The target is a bacterial acylphosphatase, a small enzyme that hydrolyzes acyl phosphates.

Target sequence: MPQLFTITGRVQGVGFRAFTKDVAEEIGIRGWVRNRADGSVEALADGDLDAFEARLRKGPPASRVEGVTRTPSDEPVGDGFAIRR

Starting antibody Fv: VH: QVHLVQSGSELKKPGASVKVSCKASGYTFTKYMMKWVRQAPGQGLEWMGWILPRTGKPAYAQGFTGRFVFSLDTSVDTAFLEISSLKTEDTGIYYCATDASNKGEEIPQSSANMAVWGRGTLVTVSS VL: QSVLTQPPSASGTPGQSVNISCSGSSSDIEYAYVYWYQQLPGTAPKLLIYRNNQRPSGVPDRFSGSKSDTSASLAISGLRSEDEADYYCATFDVNGPAVLFGGGTKLTVL

This is the structural model for those sequences.
């Protein structure tokens, strides 16, 4: 089941979306990632969600992740993983 | 009930190949990862990697990127592990496992969650 | 490369409690869930604990898990002879796409 992730902290302007896409392609996550207006990063993901969460909690070197939450989502996932606006 | 039924023991010589099968039942095969774990005699569990049945794309752990090939046939809900150019150090039990869980057990989908295991296939490589 | 370290052996007497530790770097255990597997002699492993401290249906509550920043622990209370098995912790390698297993702990019930 797909889940919607919300990542908080110093997570925008630090390469977080590119990192998230690289991780997703590496471990086979389908979905997308985008920046939110409130400073958080949001991702829809399907696949190995516990591994995805662990990678996101570490984040790219310039980031400081303060929280990762996830909730079930009915949004369909396509093939692959994309950065959205 | 989720079941993984593995093929029988294999006795091989160095340089040969082996193909281990893992037939799944009791769940939607394309929805869940198929995972492979090795256990050499008297040793611990060793992660080999996984394959996604929906895409057919594998991911291999370090040390398993060469002679080891994961594949599958979704028409018969079966995953395969092929080992080429067998070496004596390939001797061990090869397990398949899935993160699909039995009805009434709500265990999250995850590569580290091996909710159901096959019984294992012993591969013995000796000259 | 990340390593999960377990004591190679542990022992207890029937009715007592035992703890089996699993330690690693803070980047692995702090950020990732810990899983525990029981392997009875001559059998396939069985999922015992998922997501640090959750029990699958059918696992008795005398098995419990806990986690701190750099370590996890499997506690077994009310030891029984059937608990004699190998126990493995597992987690994600946060630096790559792999799962890590601990080296395993052989539990002897004396």
């Amino acid at each position: 089941m797909p889940q919607l992730f919300t990542i908080t902290g110093r997570v925008q302007g630090v390469g977080f979306r590119a990192f998230t896409k690289d991780v997703a392609e590496e471990i086979g996550i389908r979905g997308w990632v985008r920046n939110r207006a409130d400073g958080s990063v949001e991702a829809l993901a399907d696949g190995d969600l516990d591994a995805f969460e662990a990678r996101l909690r570490k984040g790219p070197p310039a980031s400081r992740v303060e929280g990762v939450t996830r909730t079930p989502s009915d949004e369909p996932v396509g093939d692959g993983f994309a950065i959205r606006r | 009930q989720v079941h993984l039924v593995q093929s029988g023991s294999e006795l091989k010589k160095p340089g040969a190949s082996v193909k281990v099968s893992c037939k799944a039942s009791g769940y939607t095969f394309t929805k869940y990862m198929m995972k492979w774990v090795r256990q050499a005699p008297g040793q611990g569990l060793e992660w080999m990697g996984w394959i996604l049945p929906r895409t057919g794309k594998p991911a291999y752990a370090q040390g398993f990127t060469g002679r080891f090939v994961f594949s599958l046939d979704t028409s018969v809900d079966t995953a395969f592990l092929e080992i080429s150019s067998l070496k004596t150090e390939d001797t061990g039990i090869y397990y398949c496992a899935t993160d699909a869980s039995n009805k009434g057990e709500e265990i999250p989908q995850s590569s580290a969650n091996m909710a159901v295991w096959g019984r294992g296939t012993l591969v013995t490589v000796s000259s | 490369q990340s390593v999960l370290t377990q004591p190679p052996s542990a022992s207890g007497t029937p009715g007592q409690s035992v703890n089996i530790s699993c330690s690693g770097s803070s980047s692995d255990i702090e950020y990732a869930y810990v899983y525990w597997y029981q392997q009875l002699p001559g059998t396939a492993p069985k999922l015992l604990i998922y997501r640090n401290n959750q029990r699958p249906s059918g696992v008795p509550d005398r098995f419990s898990g806990s986690k701190s920043d750099t370590s996890a622990s499997l506690a077994i209370s009310g030891l029984r002879s059937e608990d004699e098995a190998d126990y493995y912790c597992a987690t994600f390698d946060v630096n790559g796409p792999a799962v890590l297993f601990g080296g395993g702990t052989k539990l002897t019930v004396l």

The site spans two helical stretches of the target, around E25 to I27 and L49 to K58, plus neighbors including G28, R30, D48 and R70. Numbering is sequential along each chain, not by an antibody scheme. All structures and binding effects here are computed predictions rather than measurements. Each design is compared with its parent, the best design so far.

## Design 1

What happens with S to G at heavy-chain position 111 and R to K at light-chain position 51?

Prediction: The pair ranks far lower than the starting design. Heavy-chain S111 hydrogen-bonds to target D48, and light-chain R51 forms a salt bridge with target D50. Glycine lacks the hydroxyl and lysine has less reach, but without a reliable pose either explanation is tentative.

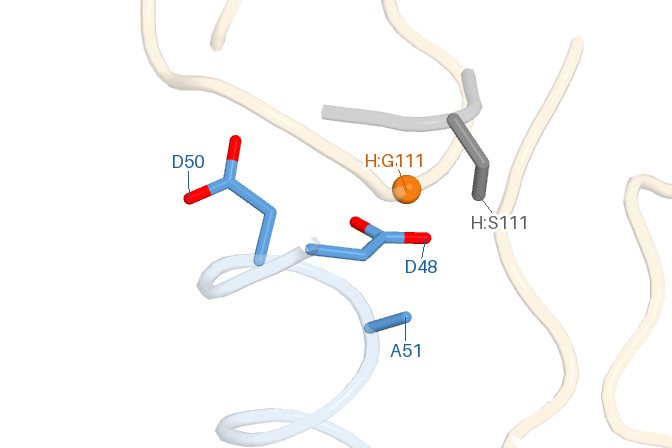
Heavy-chain S to G at position 111 on the parent's pose, with the old residue gray, the new orange, and target D48, D50 and A51 blue. Dashes in these pictures mark polar contacts in a single prediction; the text counts only contacts that most of the models share.

## Design 2

How do A to S at light-chain position 32 and N to D at light-chain position 95 fare?

Prediction: They are predicted to weaken binding. Position 32 still grazes target A54, while position 95 trades a hydrogen bond to target K58 for a salt bridge. Hydrogen bonds lost from heavy-chain S110 to target D48 and from light-chain V94's backbone to target R55 may outweigh this and some added packing.

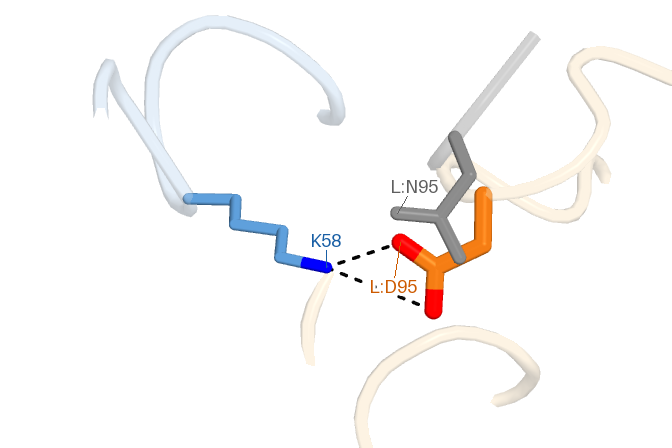
Light-chain N to D at position 95, beside target K58.

## Design 3

What follows from A to L at light-chain position 32 and R to L at light-chain position 51?

Prediction: The design underperforms badly in silico. Its placement is uncertain, but leucine cannot replace arginine's salt bridge to target D50, and at position 32 it might crowd target A54.

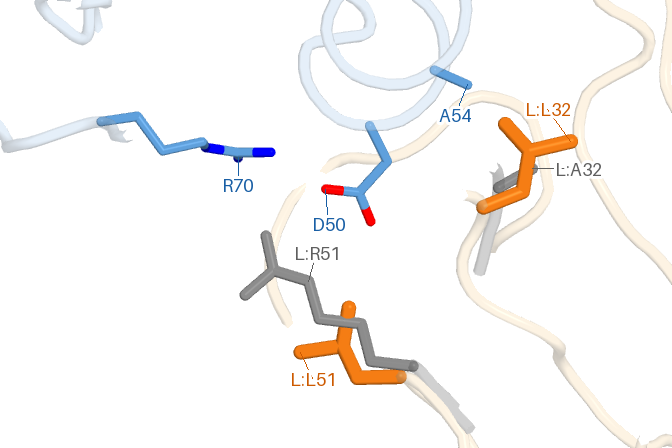
Light-chain leucines at positions 32 and 51 on the parent's pose, with target D50, A54 and R70.

## Design 4

What about S to W at heavy-chain position 110 with F to W at light-chain position 92?

Prediction: Binding is predicted to weaken sharply. In the parent, the serine hydrogen-bonds to target D48 and the phenylalanine rests against target D50 and A51. No dependable complex emerges, perhaps because the tryptophans lack room.

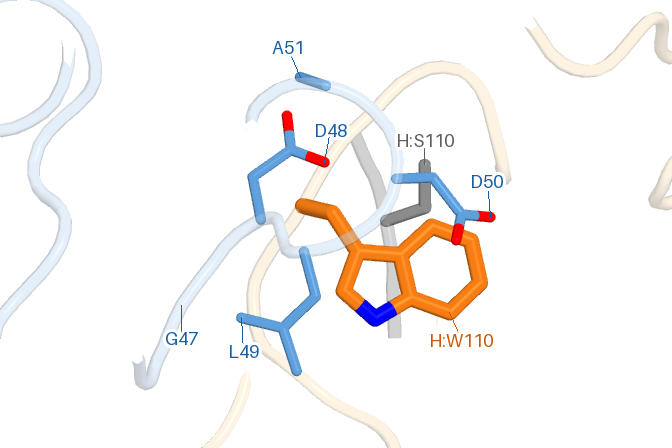
Heavy-chain S to W at position 110 on the parent's pose, with target G47 through A51.

## Design 5

How does binding respond to F to S at light-chain position 92 and N to S at light-chain position 95?

Prediction: These mutations are predicted to diminish it greatly. Serine may be too short to cover target A51 from position 92 or reach target K58 from position 95, though the pose is unresolved.

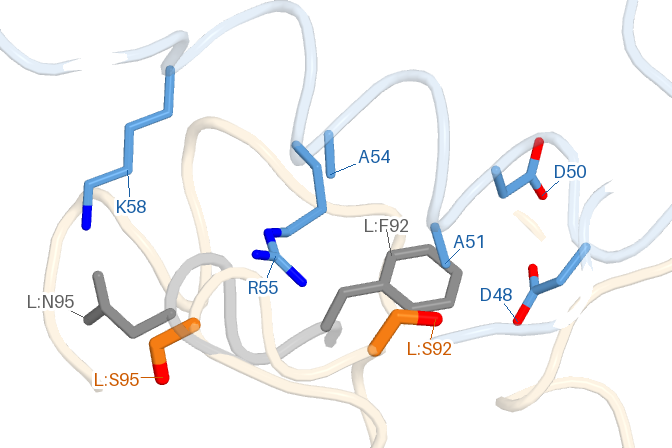
Light-chain serines at positions 92 and 95, with target D50, A51 and K58.

## Design 6

Where do S to F at heavy-chain position 110 and Y to V at light-chain position 33 rank?

Prediction: They rank far lower, and the starting design remains the parent. A bulky ring replaces the hydroxyl bonded to target D48, while the ring lying against target D50 disappears. Either could hurt, and no trustworthy pose distinguishes them.

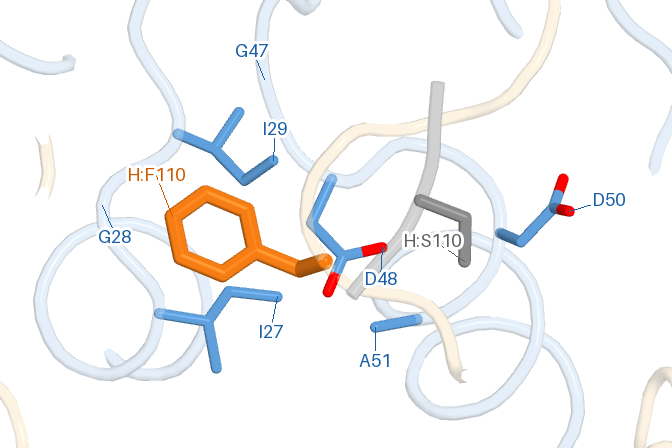
Heavy-chain S to F at position 110 on the parent's pose, with target I27, D48 and D50.

## Design 7

What comes of Q to G at heavy-chain position 109 and F to N at light-chain position 92?

Prediction: This design is predicted to bind more tightly and becomes the parent. Glycine gives up faint contacts with target G47 and L49, and asparagine still meets target A51 but no longer D50. A more flexible loop, or a polar residue near the acidic patch, may help.

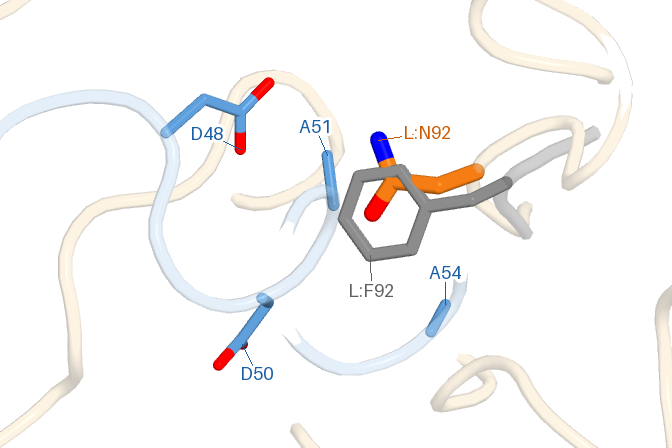
Light-chain F to N at position 92, with target D48, D50, A51 and A54.

## Design 8

How do S to I at heavy-chain position 110 and S to W at heavy-chain position 111 compare with the parent?

Prediction: They underperform heavily in silico. Both parent serines hydrogen-bond to target D48, and heavy-chain S110 also touches target D50. The variant cannot be placed confidently, suggesting that large hydrophobic groups suit this acidic patch poorly.

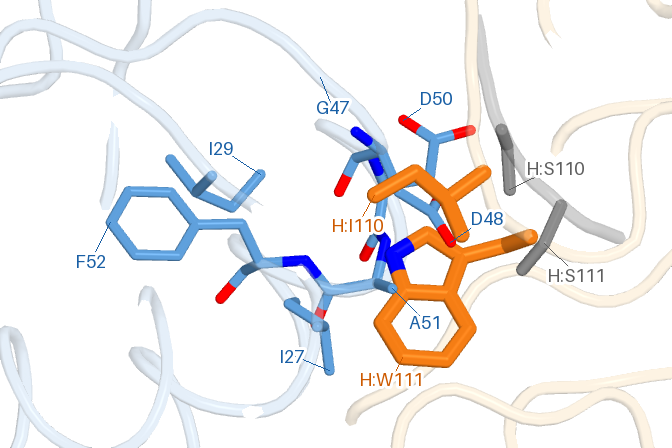
The heavy-chain mutations to I110 and W111 on the parent's pose, with target D48, D50 and F52.

## Design 9

What is the effect of P to T at heavy-chain position 58 and G to A at light-chain position 96?

Prediction: They are predicted to boost binding greatly, and both carry forward. Position 58 has no lasting target contact before or after, and position 96 still brushes target E26 and R55. However, heavy-chain K57 now leans on target E26 and G28, possibly because replacing the adjacent proline frees its backbone.

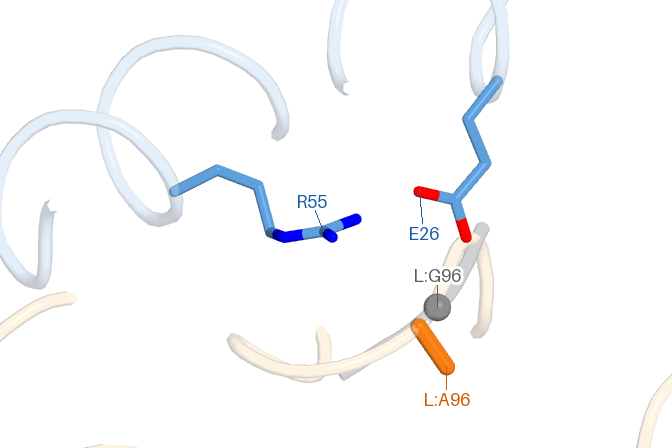
Light-chain G to A at position 96, with target E26 and R55.

## Design 10

What happens with Y to A at light-chain position 31 and Y to F at light-chain position 33?

Prediction: The design is predicted to bind far more weakly. Alanine only skims target R57 and K58, whose long side chains support the parent's ring. Phenylalanine stays against target D50 but lacks the hydroxyl that bonds to target E53. Both losses may matter.

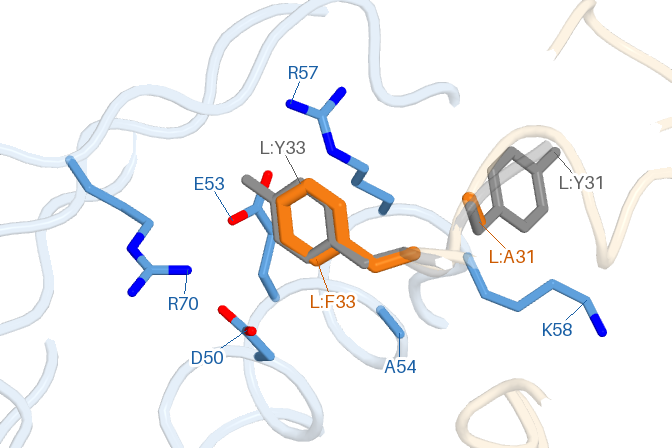
The light-chain mutations to A31 and F33, with target D50, E53, R57 and K58.

## Design 11

How do M to N at heavy-chain position 33 and I to F at light-chain position 29 fare?

Prediction: The design outperforms the parent in silico and replaces it. Position 29 makes no stable target contact either way. Position 33 mostly withdraws from target D48, perhaps making room for heavy-chain K35's new salt bridge there, and heavy-chain R54 gains a hydrogen bond to target G28's backbone. These gains apparently outweigh contacts lost by heavy-chain K57 and S110, including the latter's hydrogen bond, and the approach of acidic heavy-chain D99 to target D48.

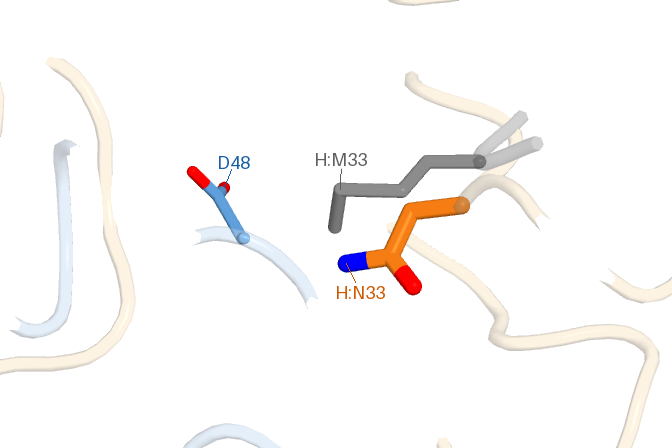
Heavy-chain M to N at position 33, beside target D48.

## Design 12

What about S to T at heavy-chain position 111 with R to K at light-chain position 51?

Prediction: The pair ranks far lower. In the parent, the serine grazes target D50, while the arginine lies against it in a salt bridge. No reliable pose results, hinting that shape matters even when hydroxyl and charge are kept.

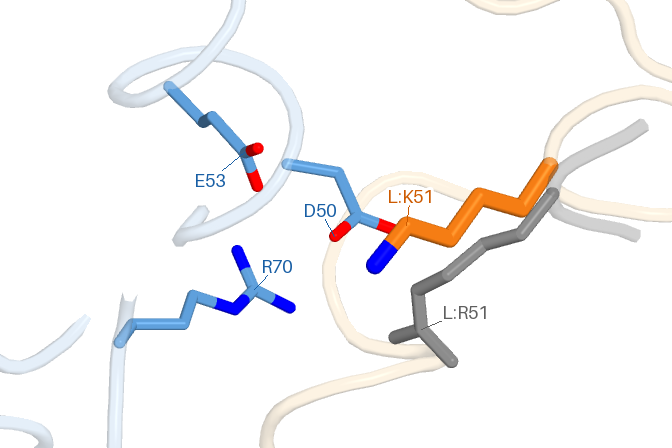
Light-chain R to K at position 51, with target D50, E53 and R70.

## Design 13

What follows from R to Y at heavy-chain position 54 and P to L at heavy-chain position 108?

Prediction: They are predicted to diminish binding. Tyrosine still contacts target R30 without the charge repulsion, but loses the hydrogen bond to target G28, which may matter more. Leucine loses proline's slight touch on target Q3.

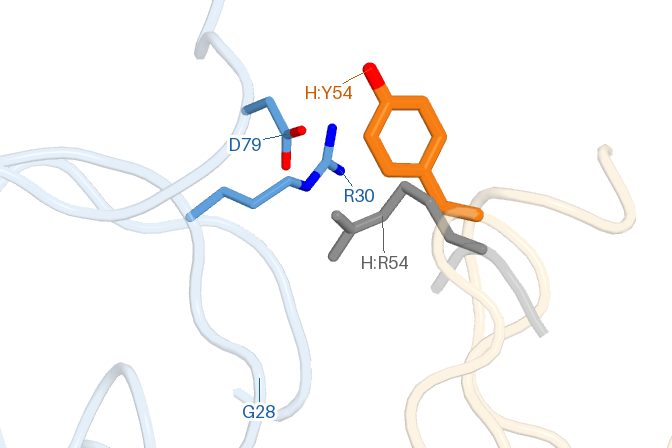
Heavy-chain R to Y at position 54, with target G28, R30 and D79.

## Design 14

Where do D to S at heavy-chain position 99 and P to Y at heavy-chain position 108 rank?

Prediction: They rank much lower. Serine removes a negative charge near target D48, and position 108 shifts its faint contact from target Q3 to R70. Heavy-chain K57 loses its hydrogen bond to target E25's backbone, but the contacts do not readily explain so large a drop.

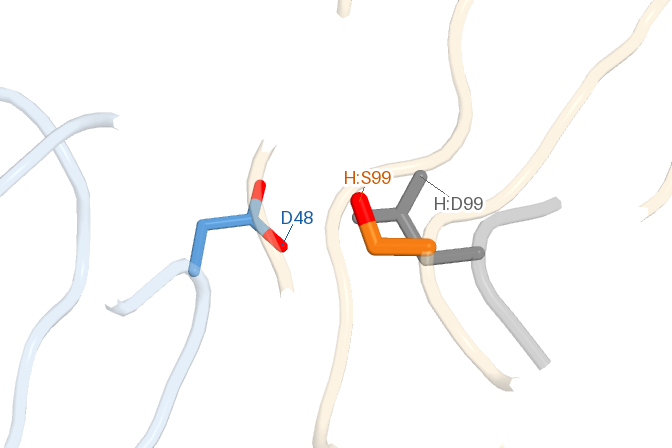
Heavy-chain D to S at position 99, beside target D48.

## Design 15

What comes of two reversions, G to Q at heavy-chain position 109 and A to G at light-chain position 96?

Prediction: The design underperforms in silico. Position 109 brushes target M1 instead of Q3, L49 and R70, and light-chain G96 gains a backbone hydrogen bond to target R55. Heavy-chain R54 again loses its bond to target G28, a possible cause.

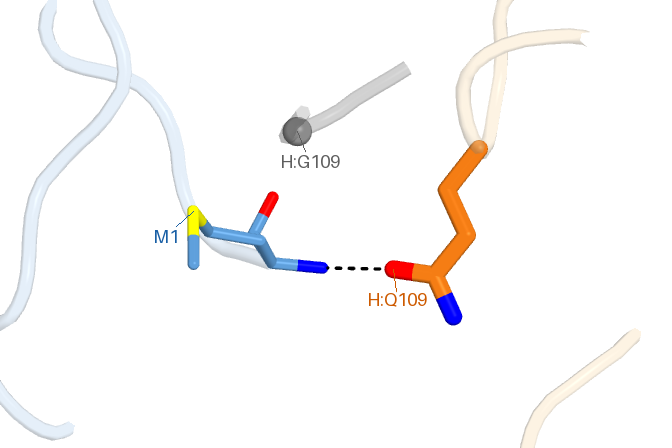
Heavy-chain G to Q at position 109 near target M1, with the parent laid onto the new pose.

## Design 16

How does binding respond to Y to F at light-chain position 31 and Y to L at light-chain position 35?

Prediction: It is predicted to weaken greatly, so the parent stays. Phenylalanine preserves the packing against target R57 and K58, whereas leucine loses tyrosine's hydrogen bond to target D50. Position 35 seems the likelier cause, although heavy-chain R54 also lets go of target G28.

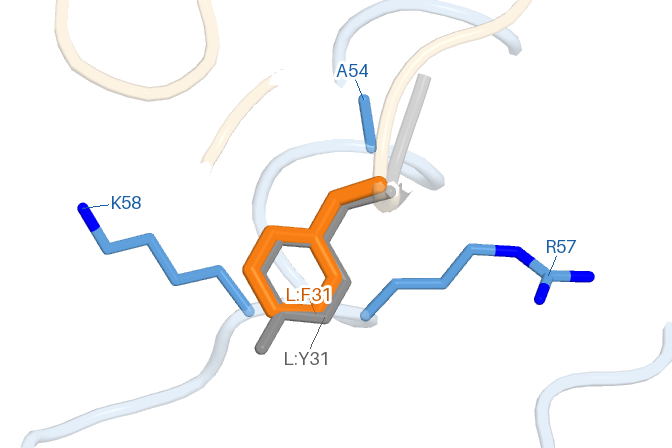
Light-chain Y to F at position 31, with target A54, R57 and K58.

## What the predictions favor

Design 11 is the best overall and is predicted to bind far more tightly than the start. It carries the mutations to heavy-chain N33, T58 and G109 and light-chain F29, N92 and A96.

Final sequence: VH: QVHLVQSGSELKKPGASVKVSCKASGYTFTKYNMKWVRQAPGQGLEWMGWILPRTGKTAYAQGFTGRFVFSLDTSVDTAFLEISSLKTEDTGIYYCATDASNKGEEIPGSSANMAVWGRGTLVTVSS VL: QSVLTQPPSASGTPGQSVNISCSGSSSDFEYAYVYWYQQLPGTAPKLLIYRNNQRPSGVPDRFSGSKSDTSASLAISGLRSEDEADYYCATNDVNAPAVLFGGGTKLTVL

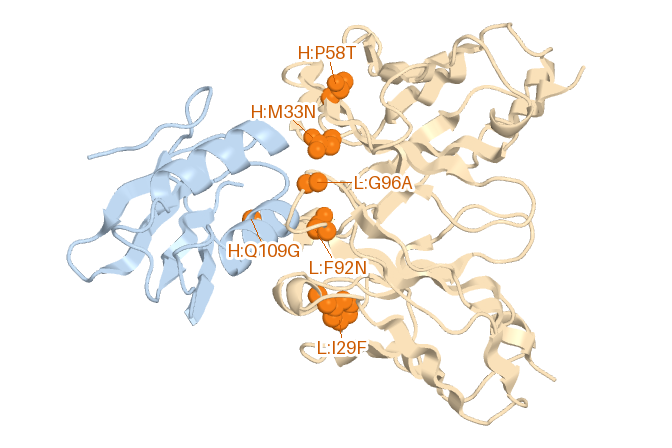
The final complex, with the target pale blue, the binder pale orange and side chains changed from the start as orange spheres.

Because the mutations come in pairs, individual preferences are inferences. At the acidic patch, the predictions favor positive charges and hydrogen-bond donors: heavy-chain K35 for target D48, light-chain R51 and Y35 for target D50, and light-chain Y33 for target E53. Target K58 is met by an aromatic ring at light-chain position 31, alongside light-chain D28, V94 and N95. Along target E25 to G28, long, basic heavy-chain K57 and R54 bond to the backbone, while heavy-chain W50 and light-chain P97 supply packing.

The predictions also favor small residues at heavy-chain positions 109 to 111. They argue against adding bulk there, replacing light-chain R51, stripping the light-chain tyrosines of their contacts, or removing a charge merely because a like charge sits nearby.